# Replacements in a minibinder for cellular retinoic acid-binding protein 1

A phenylalanine stands at the start of a helical stretch rich in nonpolar side chains on cellular retinoic acid-binding protein 1 from Parachela. That stretch and the nearby loops form the target site for a 75-residue helical minibinder. All structures here are computed, and each effect on binding is a model's judgment of the interface, not a measurement.

Target sequence: MADITGTYKLTSSEHFDDYLKAVGVNFILRKLATTVESATVEITKNGEEYTIKTTTAVKSAEIKFKLGEPFTEHTMDGRDVETTFTLEGNLLKQVQHDIKGGFDSFSDREFNGDELITTMRCKDAVAVRKYKKE

Starting binder: ELKNLSKEEIEDMLYNAYNFVDDIDVDDEEVKYLKSKIYKIIKKLKDDDGDNEETLEELLDLLVELIDVIKRKKQ

In silico complex, binder last:
Amino acid sequence: MADITGTYKLTSSEHFDDYLKAVGVNFILRKLATTVESATVEITKNGEEYTIKTTTAVKSAEIKFKLGEPFTEHTMDGRDVETTFTLEGNLLKQVQHDIKGGFDSFSDREFNGDELITTMRCKDAVAVRKYKKE
Amino acid sequence: ELKNLSKEEIEDMLYNAYNFVDDIDVDDEEVKYLKSKIYKIIKKLKDDDGDNEETLEELLDLLVELIDVIKRKKQ
Repeated sequence: MADITGTYKLTSSEHFDDYLKAVGVNFILRKLATTVESATVEITKNGEEYTIKTTTAVKSAEIKFKLGEPFTEHTMDGRDVETTFTLEGNLLKQVQHDIKGGFDSFSDREFNGDELITTMRCKDAVAVRKYKKE
Repeated sequence: ELKNLSKEEIEDMLYNAYNFVDDIDVDDEEVKYLKSKIYKIIKKLKDDDGDNEETLEELLDLLVELIDVIKRKKQ
């Protein structure tokens, strides 16, 4: 399995508002999210446990997980979901199941050297957010 | 858009805006001033049953300004 640890800074973001709308984020929160133009993603590993910390100019959030083990996530967009991460080579896959009847959402993170490409999907919406490793 | 929002949708937006602003802990007079203005607008929107579109636009503009100020202060 690839070593995905490191610190990654956002370099581009496309269709993120469409994705947020598809998962049900209200207009105010979507505007706040798209007005914050920077994000840093730090991935660390301790034993079998991964930590992903996302930091923006205004706030940070952190999740901890083991591959293949479902856990309850309170998403930054306000959903309660059951989340599972799997790692297939250099591709970290995230599936979020909204246990309150909302739509499933998916995030695939591809780690290619110093580049991270995150593809986020919900319904027909597809967002692509690219990061550069520091 | 801000048009044709239900009362429940507006209340949800105000709750989220309040929490967003309340979580900001930047010791700066301009930030404190903007937070105060935003709290007043949120209260006006909670108390007013009339047409809220213009007041919601003002809230949004203030929230964007607050983010922009914070970004400049962290340069």

The binder's first helix meets target Asn26 through Leu29, along with Leu32 and Val58. Its third helix runs from target Phe27 past Lys31, Leu32, Thr35 and Val36 to the loop residues Glu37, Ala57 and Val58. Each design is made from, and compared with, the working design, meaning the best so far.

## D47N

The D47N variant is predicted to bind the target about as strongly as the working design. Binder position 47 lies in the second helix, where neither Asp nor Asn keeps a lasting contact with the target. Removing a charge away from the interface seems to matter little, and Asp47 stays.

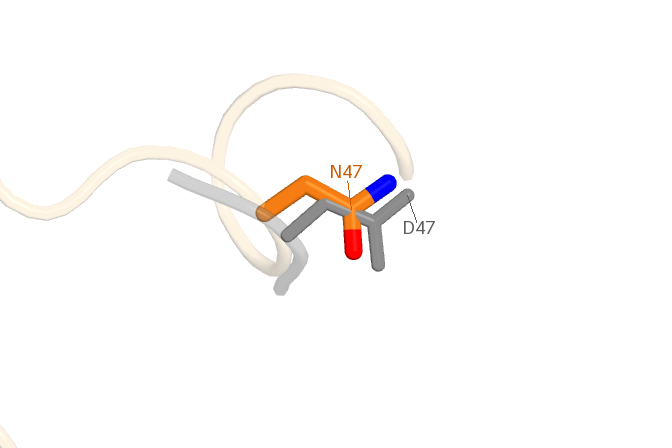
D47N, with the old side chain in gray and the new one in orange; target residues, blue in close-ups, are too distant to appear here. The close-ups each come from a single predicted structure, whose polar contacts are dashed; a bond that most other predictions lack is treated as absent in the text.

## M13E

With M13E, the binder's predicted hold on the target is tighter. Met13, in the first helix, rests against target Asn26, Phe27 and Ile28. Glu keeps that packing and adds hydrogen bonds to the backbone of Phe27 and Ile28. Backbone NH groups at the start of a helix often lack partners, so a carboxylate probably suits this spot. Nearby, binder Asn16 gains contact with target Asn26, while binder Asp12 loses its hydrogen bond to it. M13E enters the working design.

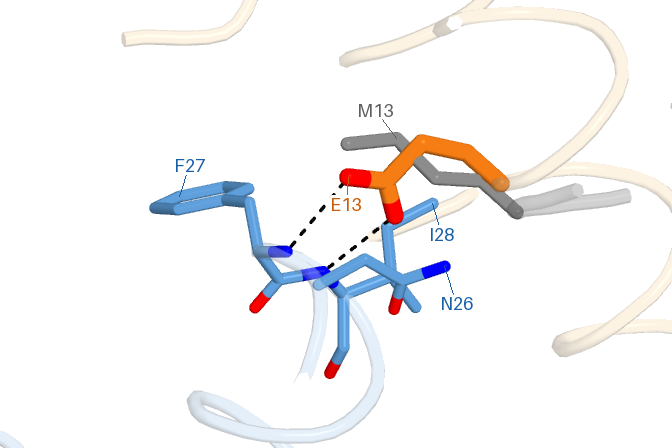
M13E beside target Asn26, Phe27 and Ile28.

## L2F

In the model, the L2F mutant looks like a wash. Leu2, in the binder's N-terminal loop, touches target Phe27. Phe reaches Ile28 as well, but binder Glu1 loses its salt bridge to target Arg30. The changes may offset each other, or this end of the chain may contribute little. Leu2 stays.

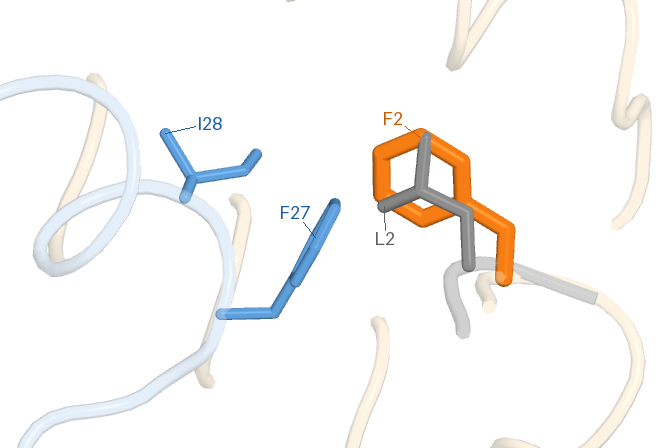
L2F beside target Phe27 and Ile28.

## I67V

All told, the I67V variant is predicted to bind more strongly. Ile67, in the binder's third helix, contacts target Leu32, Thr35 and Val36. Val, shorter by one carbon, keeps Thr35 and Val36 but trades Leu32 for Val58. The smaller branched side chain may let the helix settle better between the target's helix and loop. I67V is carried forward alongside M13E.

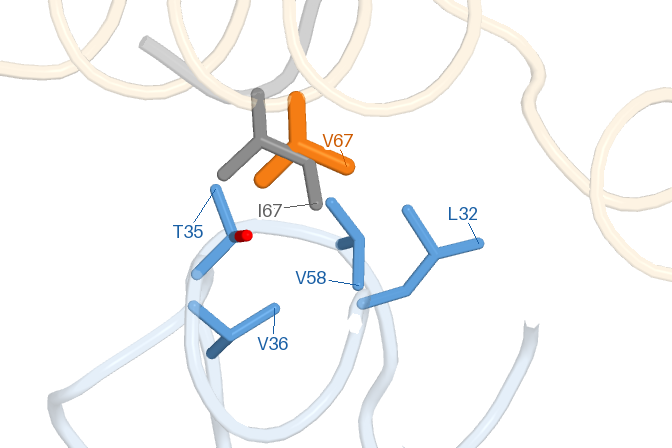
I67V among target Leu32, Thr35, Val36 and Val58.

## L63G

If tested, L63G is expected to come out far behind the working design. Leu63, in the binder's third helix, lies against target Leu32, which Gly hardly reaches. Binder Lys71 also loses its salt bridge to target Glu37. Gly probably leaves a gap in the nonpolar interface and may destabilize the helix too. Leu63 stays.

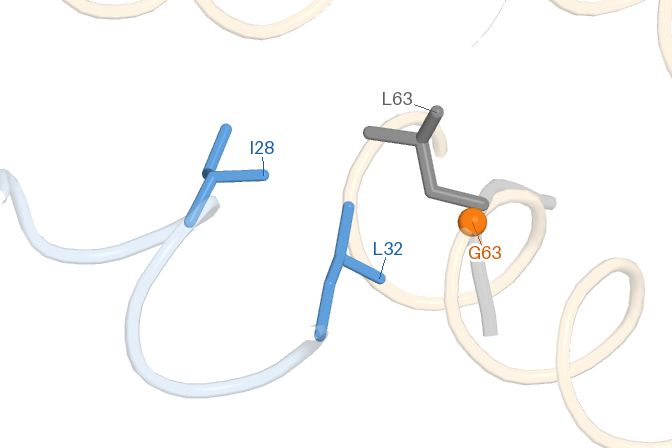
L63G near target Ile28 and Leu32.

## D23E

The D23E variant binds about as strongly as the working design, by prediction. Asp23, in the binder's first helix, has no persistent partner on the target, whereas the longer Glu forms a salt bridge with target Lys59. An ion pair at the rim competes with water, which may explain the lack of benefit. Asp23 stays.

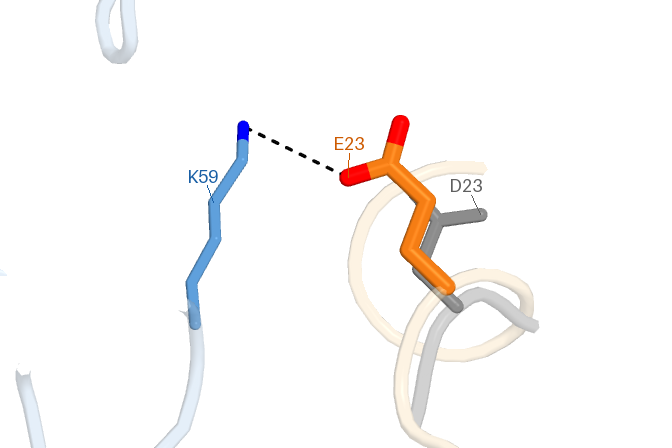
D23E beside target Lys59.

## K71L

K71L makes the computed hold on the target much looser. Lys71, in the binder's third helix, hydrogen-bonds to the backbone of target Thr35, leans on Val36 and forms a salt bridge with Glu37. Leu gives these up and touches Ala57, while binder Ile70 loses target Val58. The position appears to need the reach and charged tip of Lys, which stays.

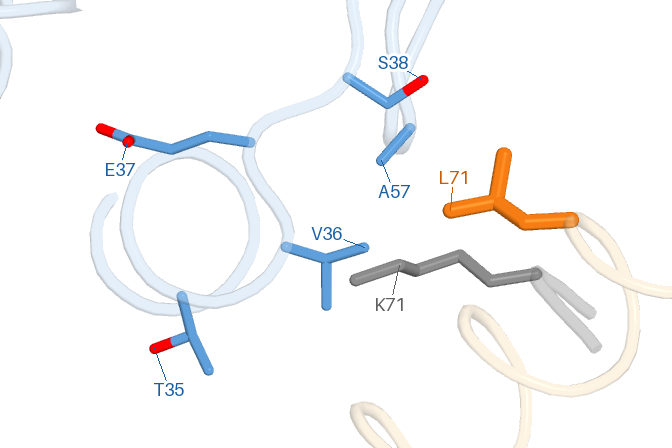
K71L with target Thr35, Val36, Glu37, Ser38 and Ala57.

## L63M

As modelled, the L63M mutant looks neither better nor worse. Met keeps the contact that Leu makes with target Leu32 and extends to Ile28. Binder Leu59 also reaches Ile28, while binder Lys74 no longer rests against target Ala57. Set beside the Gly result, this suggests that position 63 needs nonpolar bulk but tolerates a different shape. Leu63 stays.

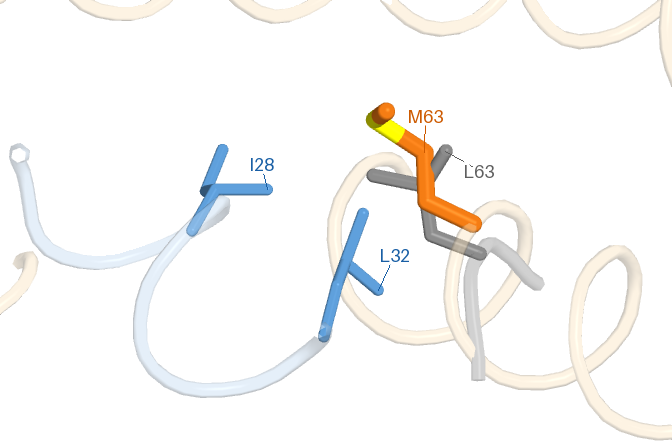
L63M beside target Ile28 and Leu32.

## E13D

Overall, the E13D variant is predicted to bind far more weakly. Asp keeps the charge of binder Glu13, its contact with target Asn26 and Ile28, and the hydrogen bond to the Ile28 backbone. It loses both the packing and the backbone hydrogen bond at Phe27, and binder Phe20 loses target Leu29. Asp is probably too short to place its carboxylate as Glu does. Glu13 stays.

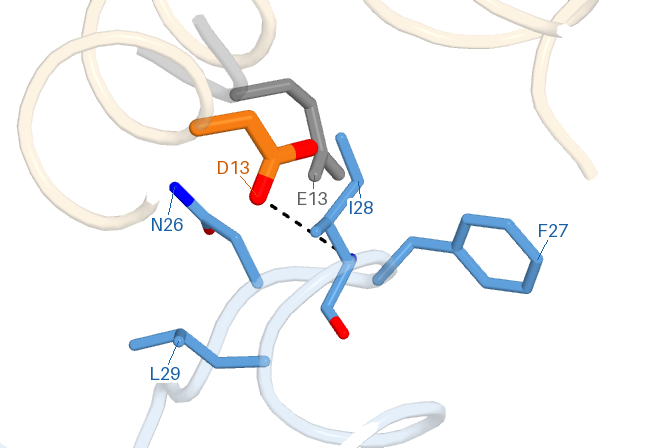
E13D with target Asn26, Phe27, Ile28 and Leu29.

## N16D

N16D is expected to come out ahead of the working design in a binding test. Asn16, in the binder's first helix, touches target Asn26 and Leu29. Asp, nearly the same size, keeps Leu29 and makes a hydrogen bond to Asn26. A carboxylate is a stronger acceptor than an amide, which plausibly explains the gain. N16D joins M13E and I67V in the working design.

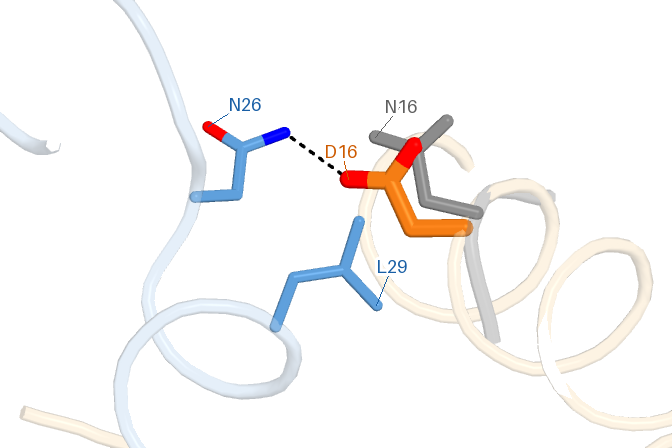
N16D beside target Asn26 and Leu29.

## D68K

Predicted binding for the D68K variant matches that of the working design. Asp68, in the binder's third helix, only grazes target Thr35, while Lys lies against it. Neither the added contact nor the reversed charge appears to count for much at this edge. Asp68 stays.

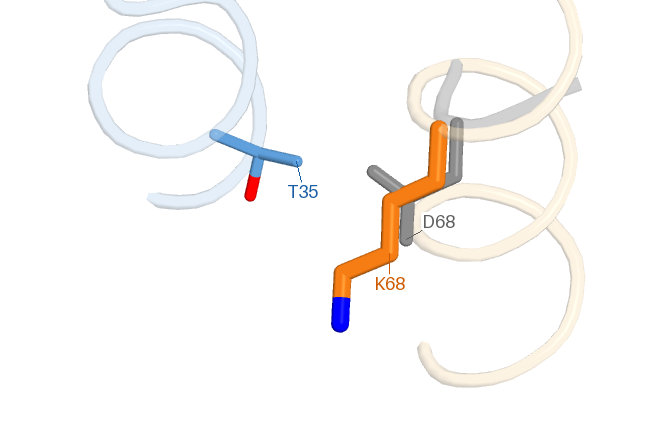
D68K beside target Thr35.

## E1K

E1K leaves the modelled hold neither tighter nor looser. Glu1, at the binder's N-terminus, forms salt bridges with target Lys21 and Arg30 and touches Phe27. Lys loses the bridges and only brushes Phe27. Ion pairs on an exposed, probably mobile terminus seem to be worth little. Glu1 stays.

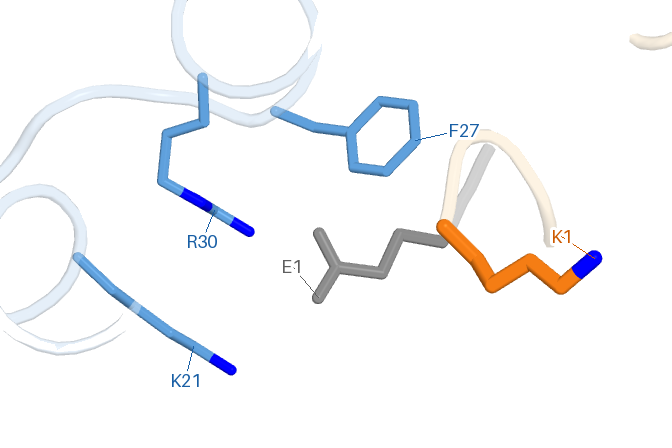
E1K with target Lys21, Phe27 and Arg30.

## E1W

The E1W mutant looks like an even trade in the prediction. Trp gives up the salt bridges to target Lys21 and Arg30 and lies against Phe27 and Ile28, while binder Leu2 loses Phe27. Acidic, basic and aromatic residues all fare alike here, so the position seems permissive. Glu1 stays.

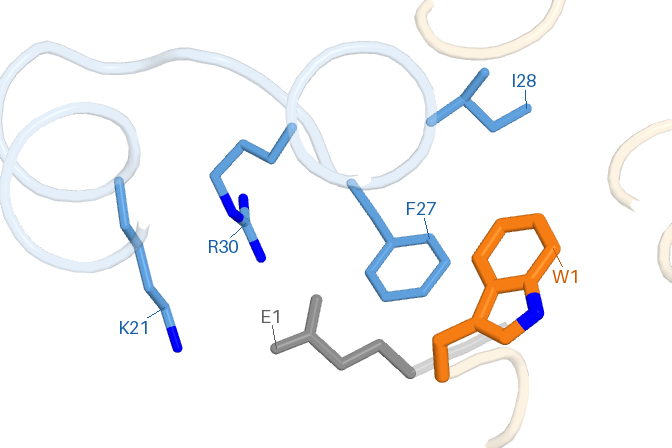
E1W with target Lys21, Phe27, Ile28 and Arg30.

## E13W

On balance, the E13W variant is computed to bind far more weakly. Trp still contacts target Asn26, Phe27 and Ile28, but lacks the backbone hydrogen bonds of binder Glu13. Together with Met and Asp, it suggests that neither packing nor charge alone matches an acceptor held at the proper distance. Its bulk may also be a burden. Glu13 stays.

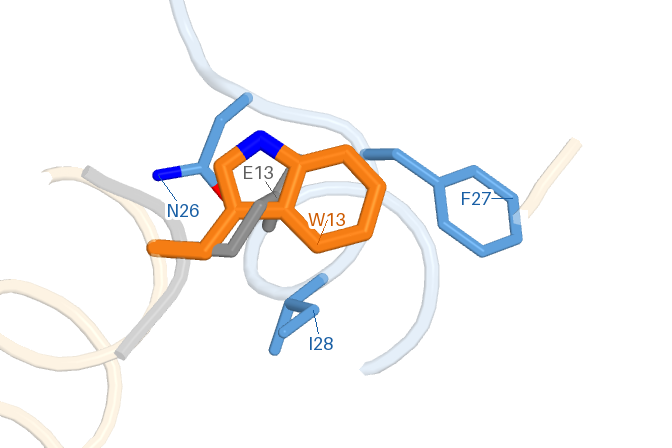
E13W beside target Asn26, Phe27 and Ile28.

## F20M

If tested, F20M is predicted to fall well behind the working design. Phe20, in the binder's first helix, spans target Leu29, Leu32 and Val58. Met keeps the leucines but misses Val58. Binder Ile70 also loses Val58, and binder Lys74 no longer rests against target Ala57. The broad, rigid ring probably helps seat the binder against this loop. Phe20 stays.

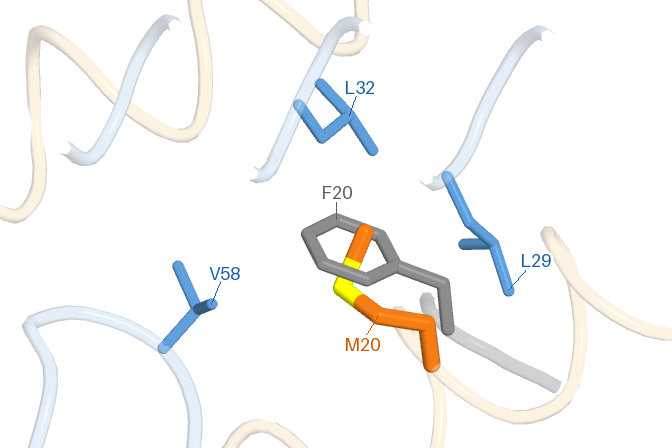
F20M among target Leu29, Leu32 and Val58.

## K71P

The K71P variant is predicted to bind much less strongly than the working design. Like Leu, Pro touches target Ala57 and loses the contacts of Lys71 with Thr35, Val36 and Glu37. The third helix also appears to shift. Binder Val64 and Val67 gain target Leu32, but binder Leu60 loses Phe27, Val67 loses Thr35, and Lys74 loses its hydrogen bond to the Ala57 backbone. The missing polar contacts are the likely shared cause, and Pro may also distort the helix. Lys71 stays.

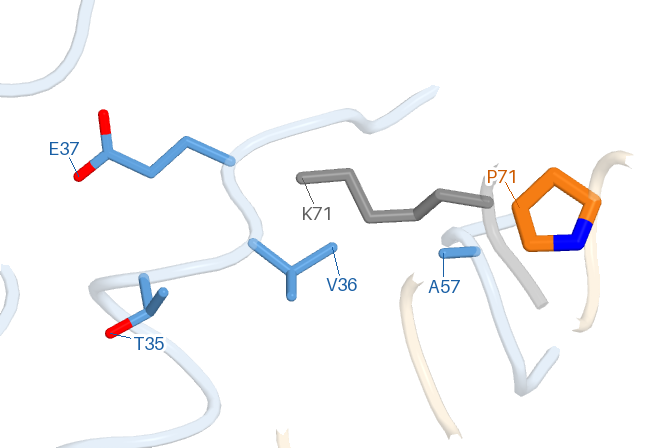
K71P with target Thr35, Val36, Glu37 and Ala57.

## The resulting binder

The best design is M13E/N16D/I67V. It is predicted to bind far better than the starting binder, with a confidently modelled interface.

Final binder: ELKNLSKEEIEDELYDAYNFVDDIDVDDEEVKYLKSKIYKIIKKLKDDDGDNEETLEELLDLLVELVDVIKRKKQ

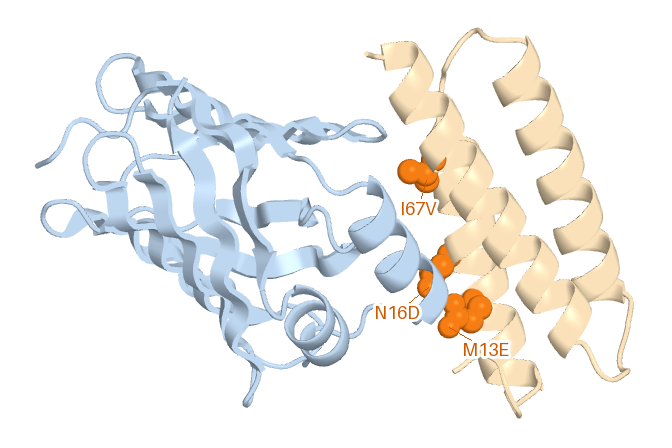
The final complex, with the target in pale blue, the binder in pale orange and the side chains of M13E/N16D/I67V as orange spheres.

## What this target wants

The predictions favor a nonpolar center with well-placed polar groups at either end. At one end, binder Glu13 reaches the backbone of target Phe27 and Ile28, and binder Asp16 hydrogen-bonds to target Asn26. At the other, binder Lys71 engages target Glu37 and the Thr35 backbone.

In between, they favor an aromatic Phe at binder position 20 across target Leu29, Leu32 and Val58, Leu or Met at 63 against Leu32, and Val over Ile at 67. Binder Leu60, Val64, Ile70 and Lys74 also line the interface but are untested.

The models disfavor Asp or Trp at binder position 13, Met at 20, Gly at 63, and Leu or Pro at 71. The replacements tried at 1, 2, 23, 47 and 68 change predicted binding little, even when they add a contact.